How a small binder meets the maturation factor HypA

The target is the hydrogenase maturation factor HypA from Acidiferrobacter, a member of a protein family that helps deliver nickel to hydrogenase enzymes. The chain considered here may be one domain of it.

Target sequence: MHEMALCERLVAIIEGEAVSGSFRQVYSVSLEVGFLAGVEKDALQFGFQAVTRGTVAEGAVLRILPAAAQAECPLCGWQQTVSEPIRLCPVCDGPLSLSGGRELRIKEMEVE

The binder is a small protein of two short strands followed by two helices, with loops between them.

Starting binder sequence: RRVRVDEPISERDAVISEKRFKARMKAFEEIDRTTPLSPKEFRYLEEFVEQNPEAREYLDRMKRRRQ

Predicted complex (target, then binder):
């Protein structure tokens, strides 16, 4: 399950920040996840709960923040910011080019 | 206080040692004892076992507990 590997990396980053920032407890972690990132949010929440046990982030709330994409039709020039999958241009039915929406980033934490 | 990180996450460098893997599987088992996994969560675990046969014994123990 690749969500578990992402959670392992996430916790490694959190632990590194705890050393440099000298905090001992994390209350929340904000994670930016694009709808094109190929990540199941429920699996991410499950993995986070498991991998944080015994760390400064145990019991912390994982806040999943959505990230949108830009859809552009190379045939007719239609473009829009989209937050869900779209394959075909609503104007000309041509295939869309999507950019962005693949973000997977830790943004911030609330700590003590 | 808030700490800004703003750093991408990649599974590319996720090297999971046998020790860390076992610790994670033990954590799943402990979570299931205190707050039983939902059917959906259990399905995630079953998928993980298919990809990582060494996790089989933990899944089997959890299944026996649920009988």

How does this starting design sit on HypA? The model gives no placement that can be trusted, so its contacts cannot be described, and the same is true of some of its mutants. Structures and outcomes alike come from computation on modelled interfaces; nothing here has been measured at the bench. The starting design is the first baseline, and a mutant replaces it only when it is predicted to bind better.

Begin with the binder's second helix. Does the Tyr44 to Trp mutant retain less affinity for the target than the baseline? No, it is predicted to retain about the same, and the baseline stands. Neither side chain has a dependable placement, so contacts cannot explain the result. Both residues are large and aromatic, which may be why the exchange is tolerated.

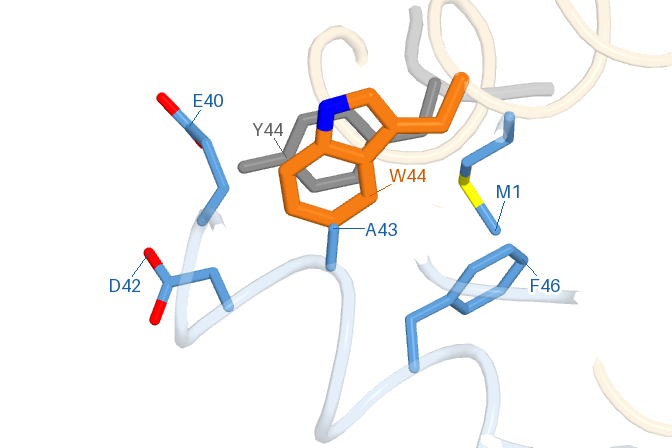
Tyr44 to Trp in the binder, with the old side chain in gray, the new one in orange and the target's Met1, Glu40, Asp42, Ala43 and Phe46 in blue. Only one of the repeated predictions is pictured each time, with dashes for its possible hydrogen bonds; the text follows the consensus of the predictions, so the two can differ.

Now take two replacements together, Arg4 to Asn in the first strand and Ile9 to Pro in the loop after the second. Do they damage binding to the target? They do; predicted binding suffers, and the baseline is kept. No reliable contacts are available before or after. Proline stiffens a backbone and removes an N–H group that could hydrogen-bond, which may contribute, but the pair cannot be separated.

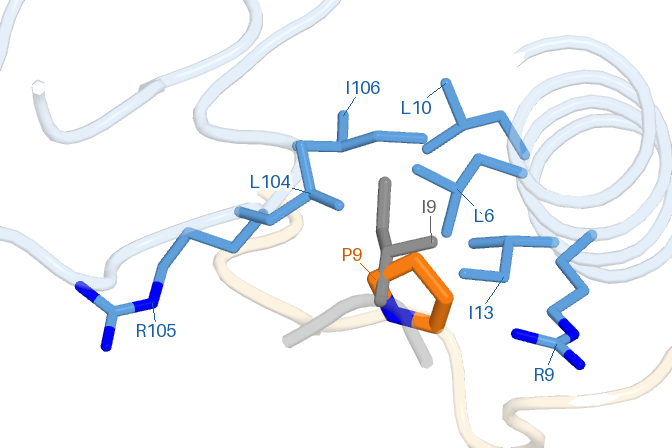
Ile9 to Pro in the binder, near the target's Leu6, Arg9, Leu10, Ile13, Leu104, Arg105 and Ile106.

Please excuse the basic question, but what do Arg2 to Leu and Glu7 to Gln, one in each binder strand, do to affinity for the target? Together they leave it about where it was, by prediction, so neither is carried forward. In the mutant, Leu2 packs against the target's Glu108 and Glu110, while Gln7 packs against Ile13 and pairs backbone to backbone with Ile106. Leucine gives up a positive charge beside two acids, so a loss might be expected; with two changes at once, an offsetting effect cannot be excluded.

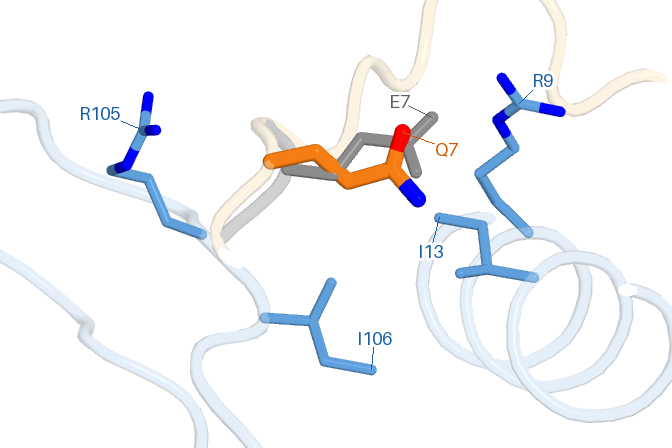
Glu7 to Gln in the binder, near the target's Arg9, Ile13, Arg105 and Ile106.

Consider three replacements at once: Arg1 to Met in the first strand, Phe28 to Leu in the first helix and Tyr44 to Asn in the second. Does this mutant bind the target more tightly than the baseline does? No, less tightly, according to the prediction, and the baseline stays. None of the three positions has a trustworthy pose. Two aromatic rings are lost, which may matter, but the blame cannot be assigned to any one change.

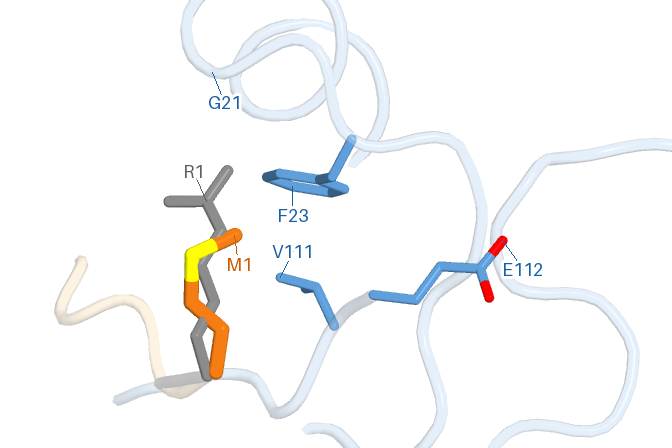
Arg1 to Met in the binder, near the target's Gly21, Phe23, Val111 and Glu112.

Arg2 to Leu returns, this time with Phe48 to Trp in the second helix. Does the pair leave binding intact? Yes, essentially untouched in the model, though the baseline is not replaced. Leu2 packs against the target's Glu108, and Trp48 against its Met4. Tryptophan, like phenylalanine, is aromatic and greasy, so it plausibly suits a neighbor such as methionine.

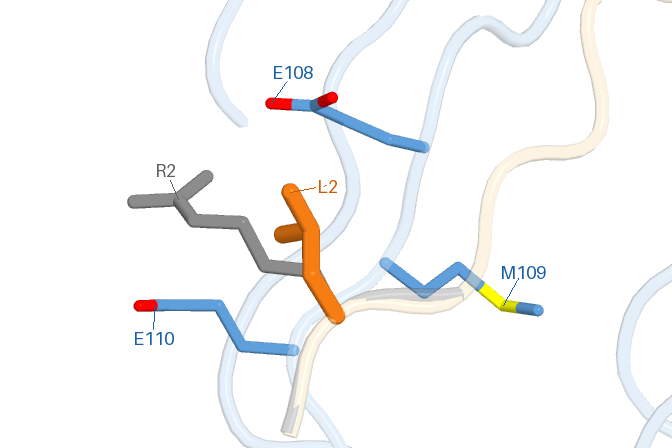
Arg2 to Leu in the binder, near the target's Glu108, Met109 and Glu110.

In the first helix, is binding to the target diminished in the Ala27 to Val mutant? No, it is predicted to be undiminished, and the baseline remains. The added bulk is small, which may be why it passes without effect, but neither side chain has a confident placement to test that idea.

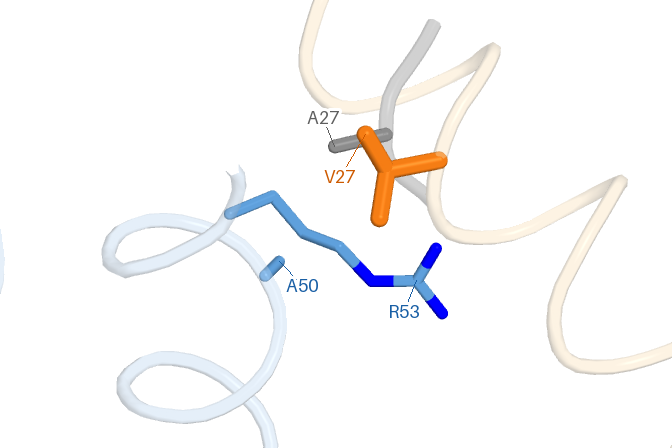
Ala27 to Val in the binder, near the target's Ala50 and Arg53.

A little further along the same helix, does the Glu30 to Asp mutant hold on to less affinity than the baseline? No, the computed affinity is about the same, and the baseline is unchanged. Asp30 makes only a glancing contact with the target's Arg53. The negative charge is preserved and only the length shrinks, which fits a small effect.

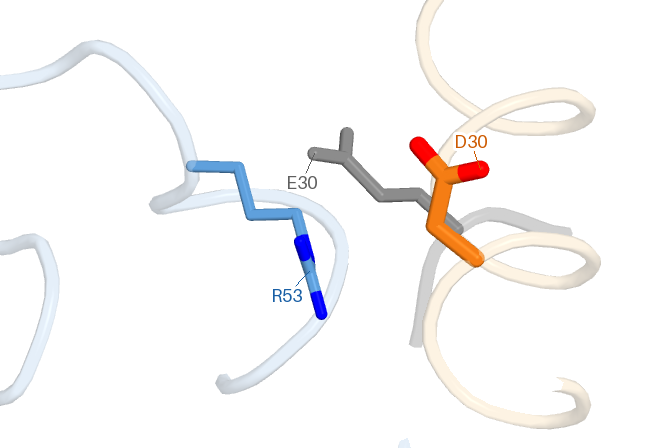
Glu30 to Asp in the binder, near the target's Arg53.

Three more replacements arrive together: Glu7 to Asp in the second strand, Ala14 to Lys in the loop that follows, and Phe28 to Tyr in the first helix. Is binding damaged? It is; the mutant is expected to bind worse, and all three are set aside. There are no dependable contacts to consult. Lysine brings charge and tyrosine a polar hydroxyl, either of which could be unwelcome in a greasy setting, but the trio gives one verdict, not three.

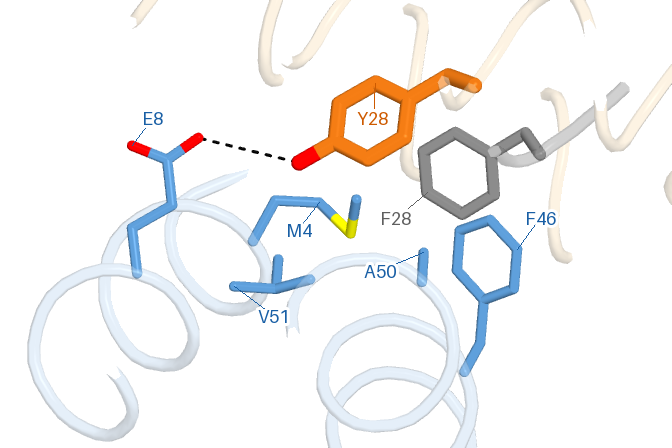
Phe28 to Tyr in the binder, near the target's Met4, Glu8, Phe46, Ala50 and Val51.

What does Ile9 to Tyr, a single replacement in the loop after the second strand, do to affinity? It reduces it, by prediction, and the baseline keeps its isoleucine. Here the effect belongs to one residue. Tyrosine is larger and more polar than isoleucine, so poor fit is a reasonable inference, though no reliable pose confirms it.

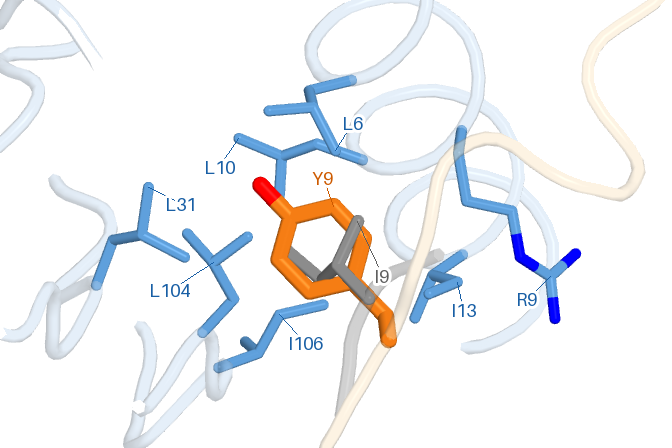
Ile9 to Tyr in the binder, near the target's Leu6, Arg9, Leu10, Ile13, Leu31, Leu104 and Ile106.

Two residues on, does the Glu11 to Gln mutant bind more tightly than the baseline? No, just about as tightly in the prediction, so the baseline stays. Glutamine has nearly the size of glutamate without the charge. That similarity may explain the tie, but the contacts are not resolved well enough to say.

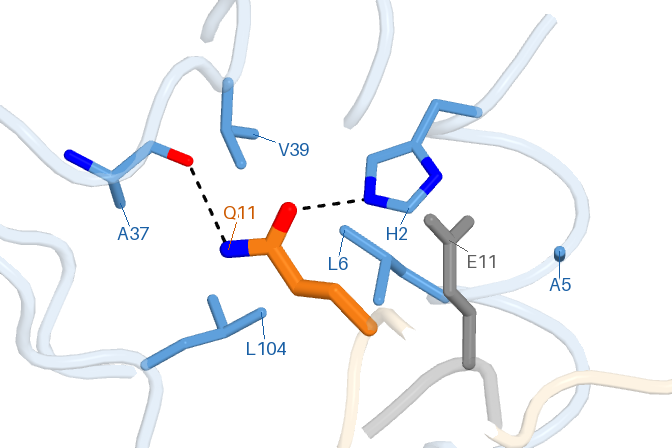
Glu11 to Gln in the binder, near the target's His2, Ala5, Leu6, Ala37, Val39 and Leu104.

Suppose Val5 to Ile, between the two strands, is joined by Glu30 to Asp. Is binding left intact? Yes, computed binding is essentially untouched, and neither change is kept. Ile5 packs against the target's Ile13, Glu17, Ile106 and Met109 and pairs by backbone with Lys107; Asp30 again only grazes Arg53. Isoleucine is one carbon larger than valine and just as greasy, a modest change that fits a modest result.

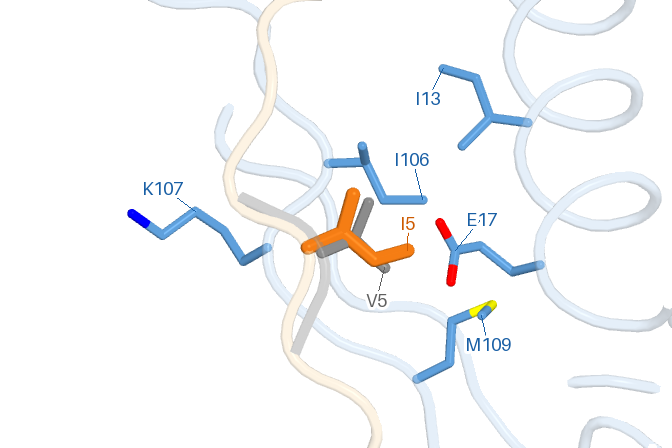
Val5 to Ile in the binder, near the target's Ile13, Glu17, Ile106, Lys107 and Met109.

Return to the first helix. Is binding to the target diminished in the Arg24 to His mutant? No; it is predicted to be enhanced, and His24 joins the baseline. Its side chain packs against the target's Met4 and Val51 and hydrogen-bonds to the target's Glu8. Histidine's compact ring can do both jobs, which may be the reason, though the arginine has no trusted pose for comparison.

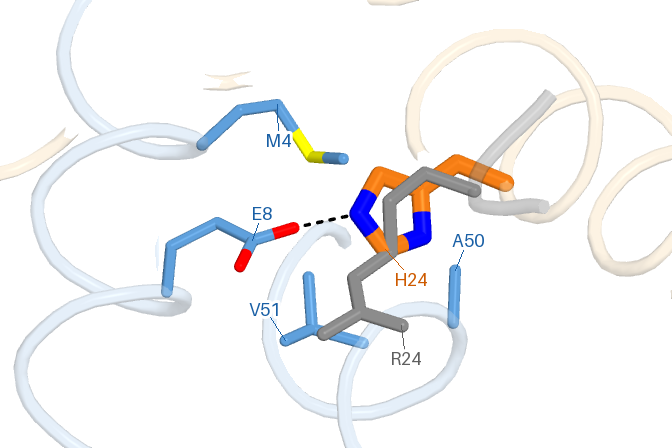
Arg24 to His in the binder, near the target's Met4, Glu8, Ala50 and Val51.

On this new baseline, Pro8 to Glu in the second strand comes with Glu11 to Asp in the following loop. Does the mutant retain less affinity? No, it is predicted to hold more, and both replacements are carried forward. Pro8 packs against the target's Arg105; the binder's new Glu8 has only loose contact with Ile13, Leu104 and Arg105. Glu11 packs against His2 and Leu6, whereas Asp11 hydrogen-bonds to His2 and packs against Ala5 and Leu6. The new hydrogen bond may help, but the two changes share the credit.

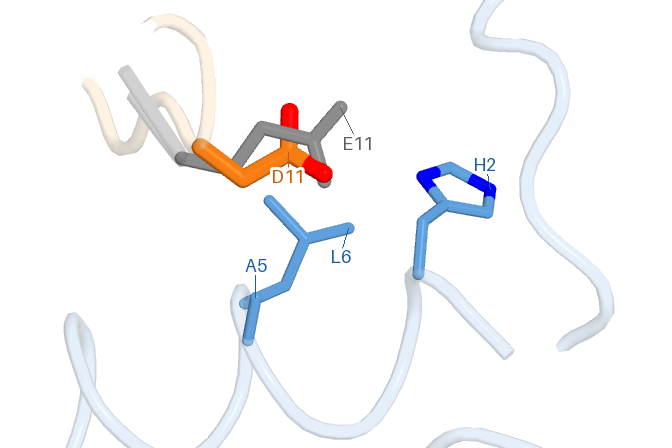
Glu11 to Asp in the binder, near the target's His2, Ala5 and Leu6.

The same loop now takes three replacements: Ile9 to Val, Asp11 back to Glu, and Ala14 to Val. Do they damage binding? They don't; predicted binding improves, and all three are kept. Val9 retains the packing on the target's Leu10, Leu104 and Ile106 and the backbone pairing with Leu104, and adds contact with Arg9 and Arg105. Glu11 keeps the hydrogen bond to His2 and packs on it too. Val14 packs against Ala5, which Ala14 only brushes. His24 loses its packing on the target's Glu8. The extra greasy contact at position 14 is a plausible aid, not an isolated cause.

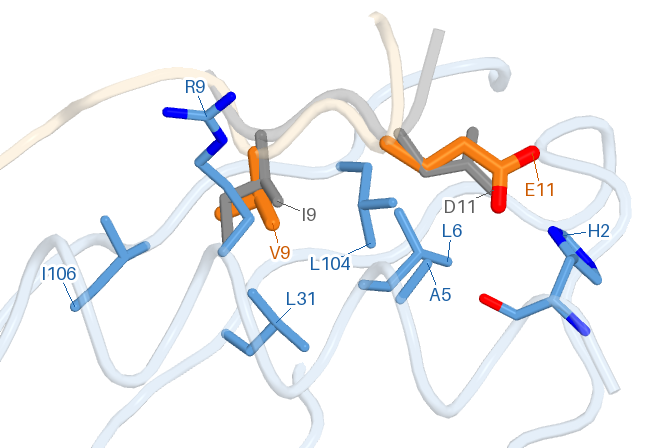
Ile9 to Val and Asp11 to Glu in the binder, near the target's His2, Ala5, Leu6, Arg9, Leu31, Leu104 and Ile106.

At the end of the first helix, what does Ile31 to Met do to affinity? It raises it, in the model's estimate, and Met31 enters the baseline. Ile31 packs only against the target's Gln49; Met31 reaches Phe46 and Ala50 as well. Methionine's longer, flexible, greasy side chain suits such neighbors, a likely reason for the gain. Nearby, Tyr44 trades packing on Met1 for packing on Glu40, Val14 gains contact with the target's Glu8, and Glu47 gains a backbone pairing with Met1.

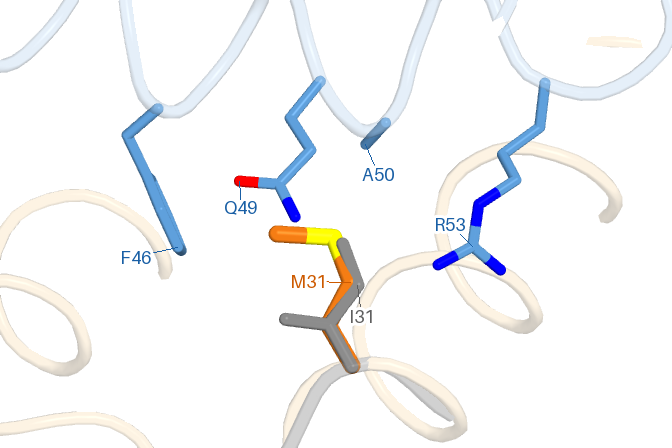
Ile31 to Met in the binder, near the target's Phe46, Gln49, Ala50 and Arg53.

In the second helix, does the Glu47 to Arg mutant bind more tightly than the baseline? No, less tightly, by prediction, and Glu47 stays. Its backbone pairing with the target's Met1 disappears, and Arg47 merely skims Met1 and Glu40. The binder's Phe48 also loses its packing on Glu3, Ala43 and Phe46. An arginine near a glutamate might sound favorable, so the lost contacts are the likelier explanation.

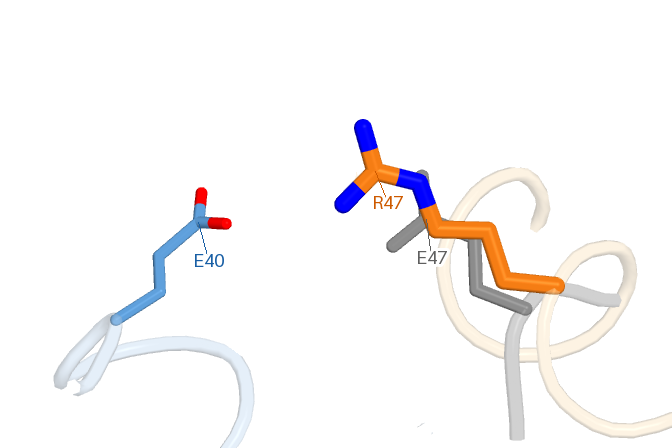
Glu47 to Arg in the binder, near the target's Glu40.

Two positions along, does Val49 to Ala leave binding intact? Yes, essentially untouched as computed, and the baseline keeps Val49. Neither side chain has a steady contact with the target, which fits the result. Elsewhere, Tyr44 packs on Met1 and the side chain of Gln51 hydrogen-bonds to Met1's backbone, while Arg2 loses its salt bridge with Glu110, Glu47 its backbone pairing with Met1, and Phe48 its packing on Glu3. These shifts seem to offset one another.

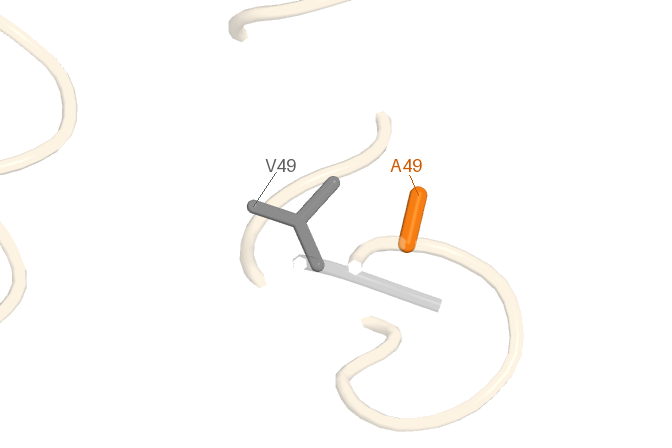
Val49 to Ala in the binder, with no target residue close enough to be drawn.

The best design overall is therefore the baseline carrying Glu8, Val9, Val14, His24 and Met31, with Glu11 restored. It is predicted to bind far better than the starting design, through an interface the model places with confidence.

Final binder sequence: RRVRVDEEVSERDVVISEKRFKAHMKAFEEMDRTTPLSPKEFRYLEEFVEQNPEAREYLDRMKRRRQ

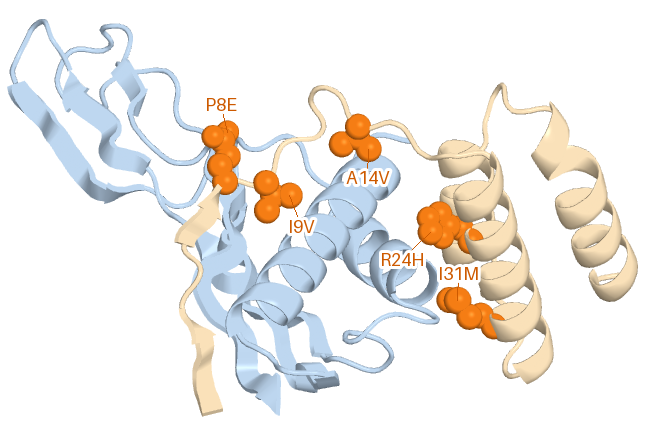
The whole final complex, with the target in pale blue, the binder in pale orange and the side chains that differ from the start as orange spheres.

What, then, does this target want from a binder? The predictions favor a first stretch that pairs by backbone with the target's strand from Leu104 to Val111, through binder residues 1, 3, 5, 7 and 9. Position 9 favors a mid-sized greasy side chain: tyrosine alone is predicted to hurt, and proline appears in a losing pair. Arg2 forms salt bridges with Glu108 and Glu110, yet leucine is tolerated there in two paired mutants, so that charge looks helpful rather than essential.

Around the target's first helix, the final model has Glu11 hydrogen-bonding to His2, Val14 packing on Ala5, Glu8 and Arg9, and His24 bonding to Glu8. Histidine at 24 has the clearest support, having been tried alone. Small and greasy looks better than charged at 14, though both tests there included other changes. The binder's own Glu8 shows no firm contact in the final model, so its value remains uncertain.

Toward the target's Phe46 and Ala50, the predictions favor greasy side chains: Met31, supported on its own, and Phe28, whose replacements by leucine and tyrosine both fall in losing groups. An aromatic residue suits position 44, where tryptophan is tolerated. The advice is to avoid arginine at 47, keep Phe48 packed, and spend little effort on position 49, which does not touch the target.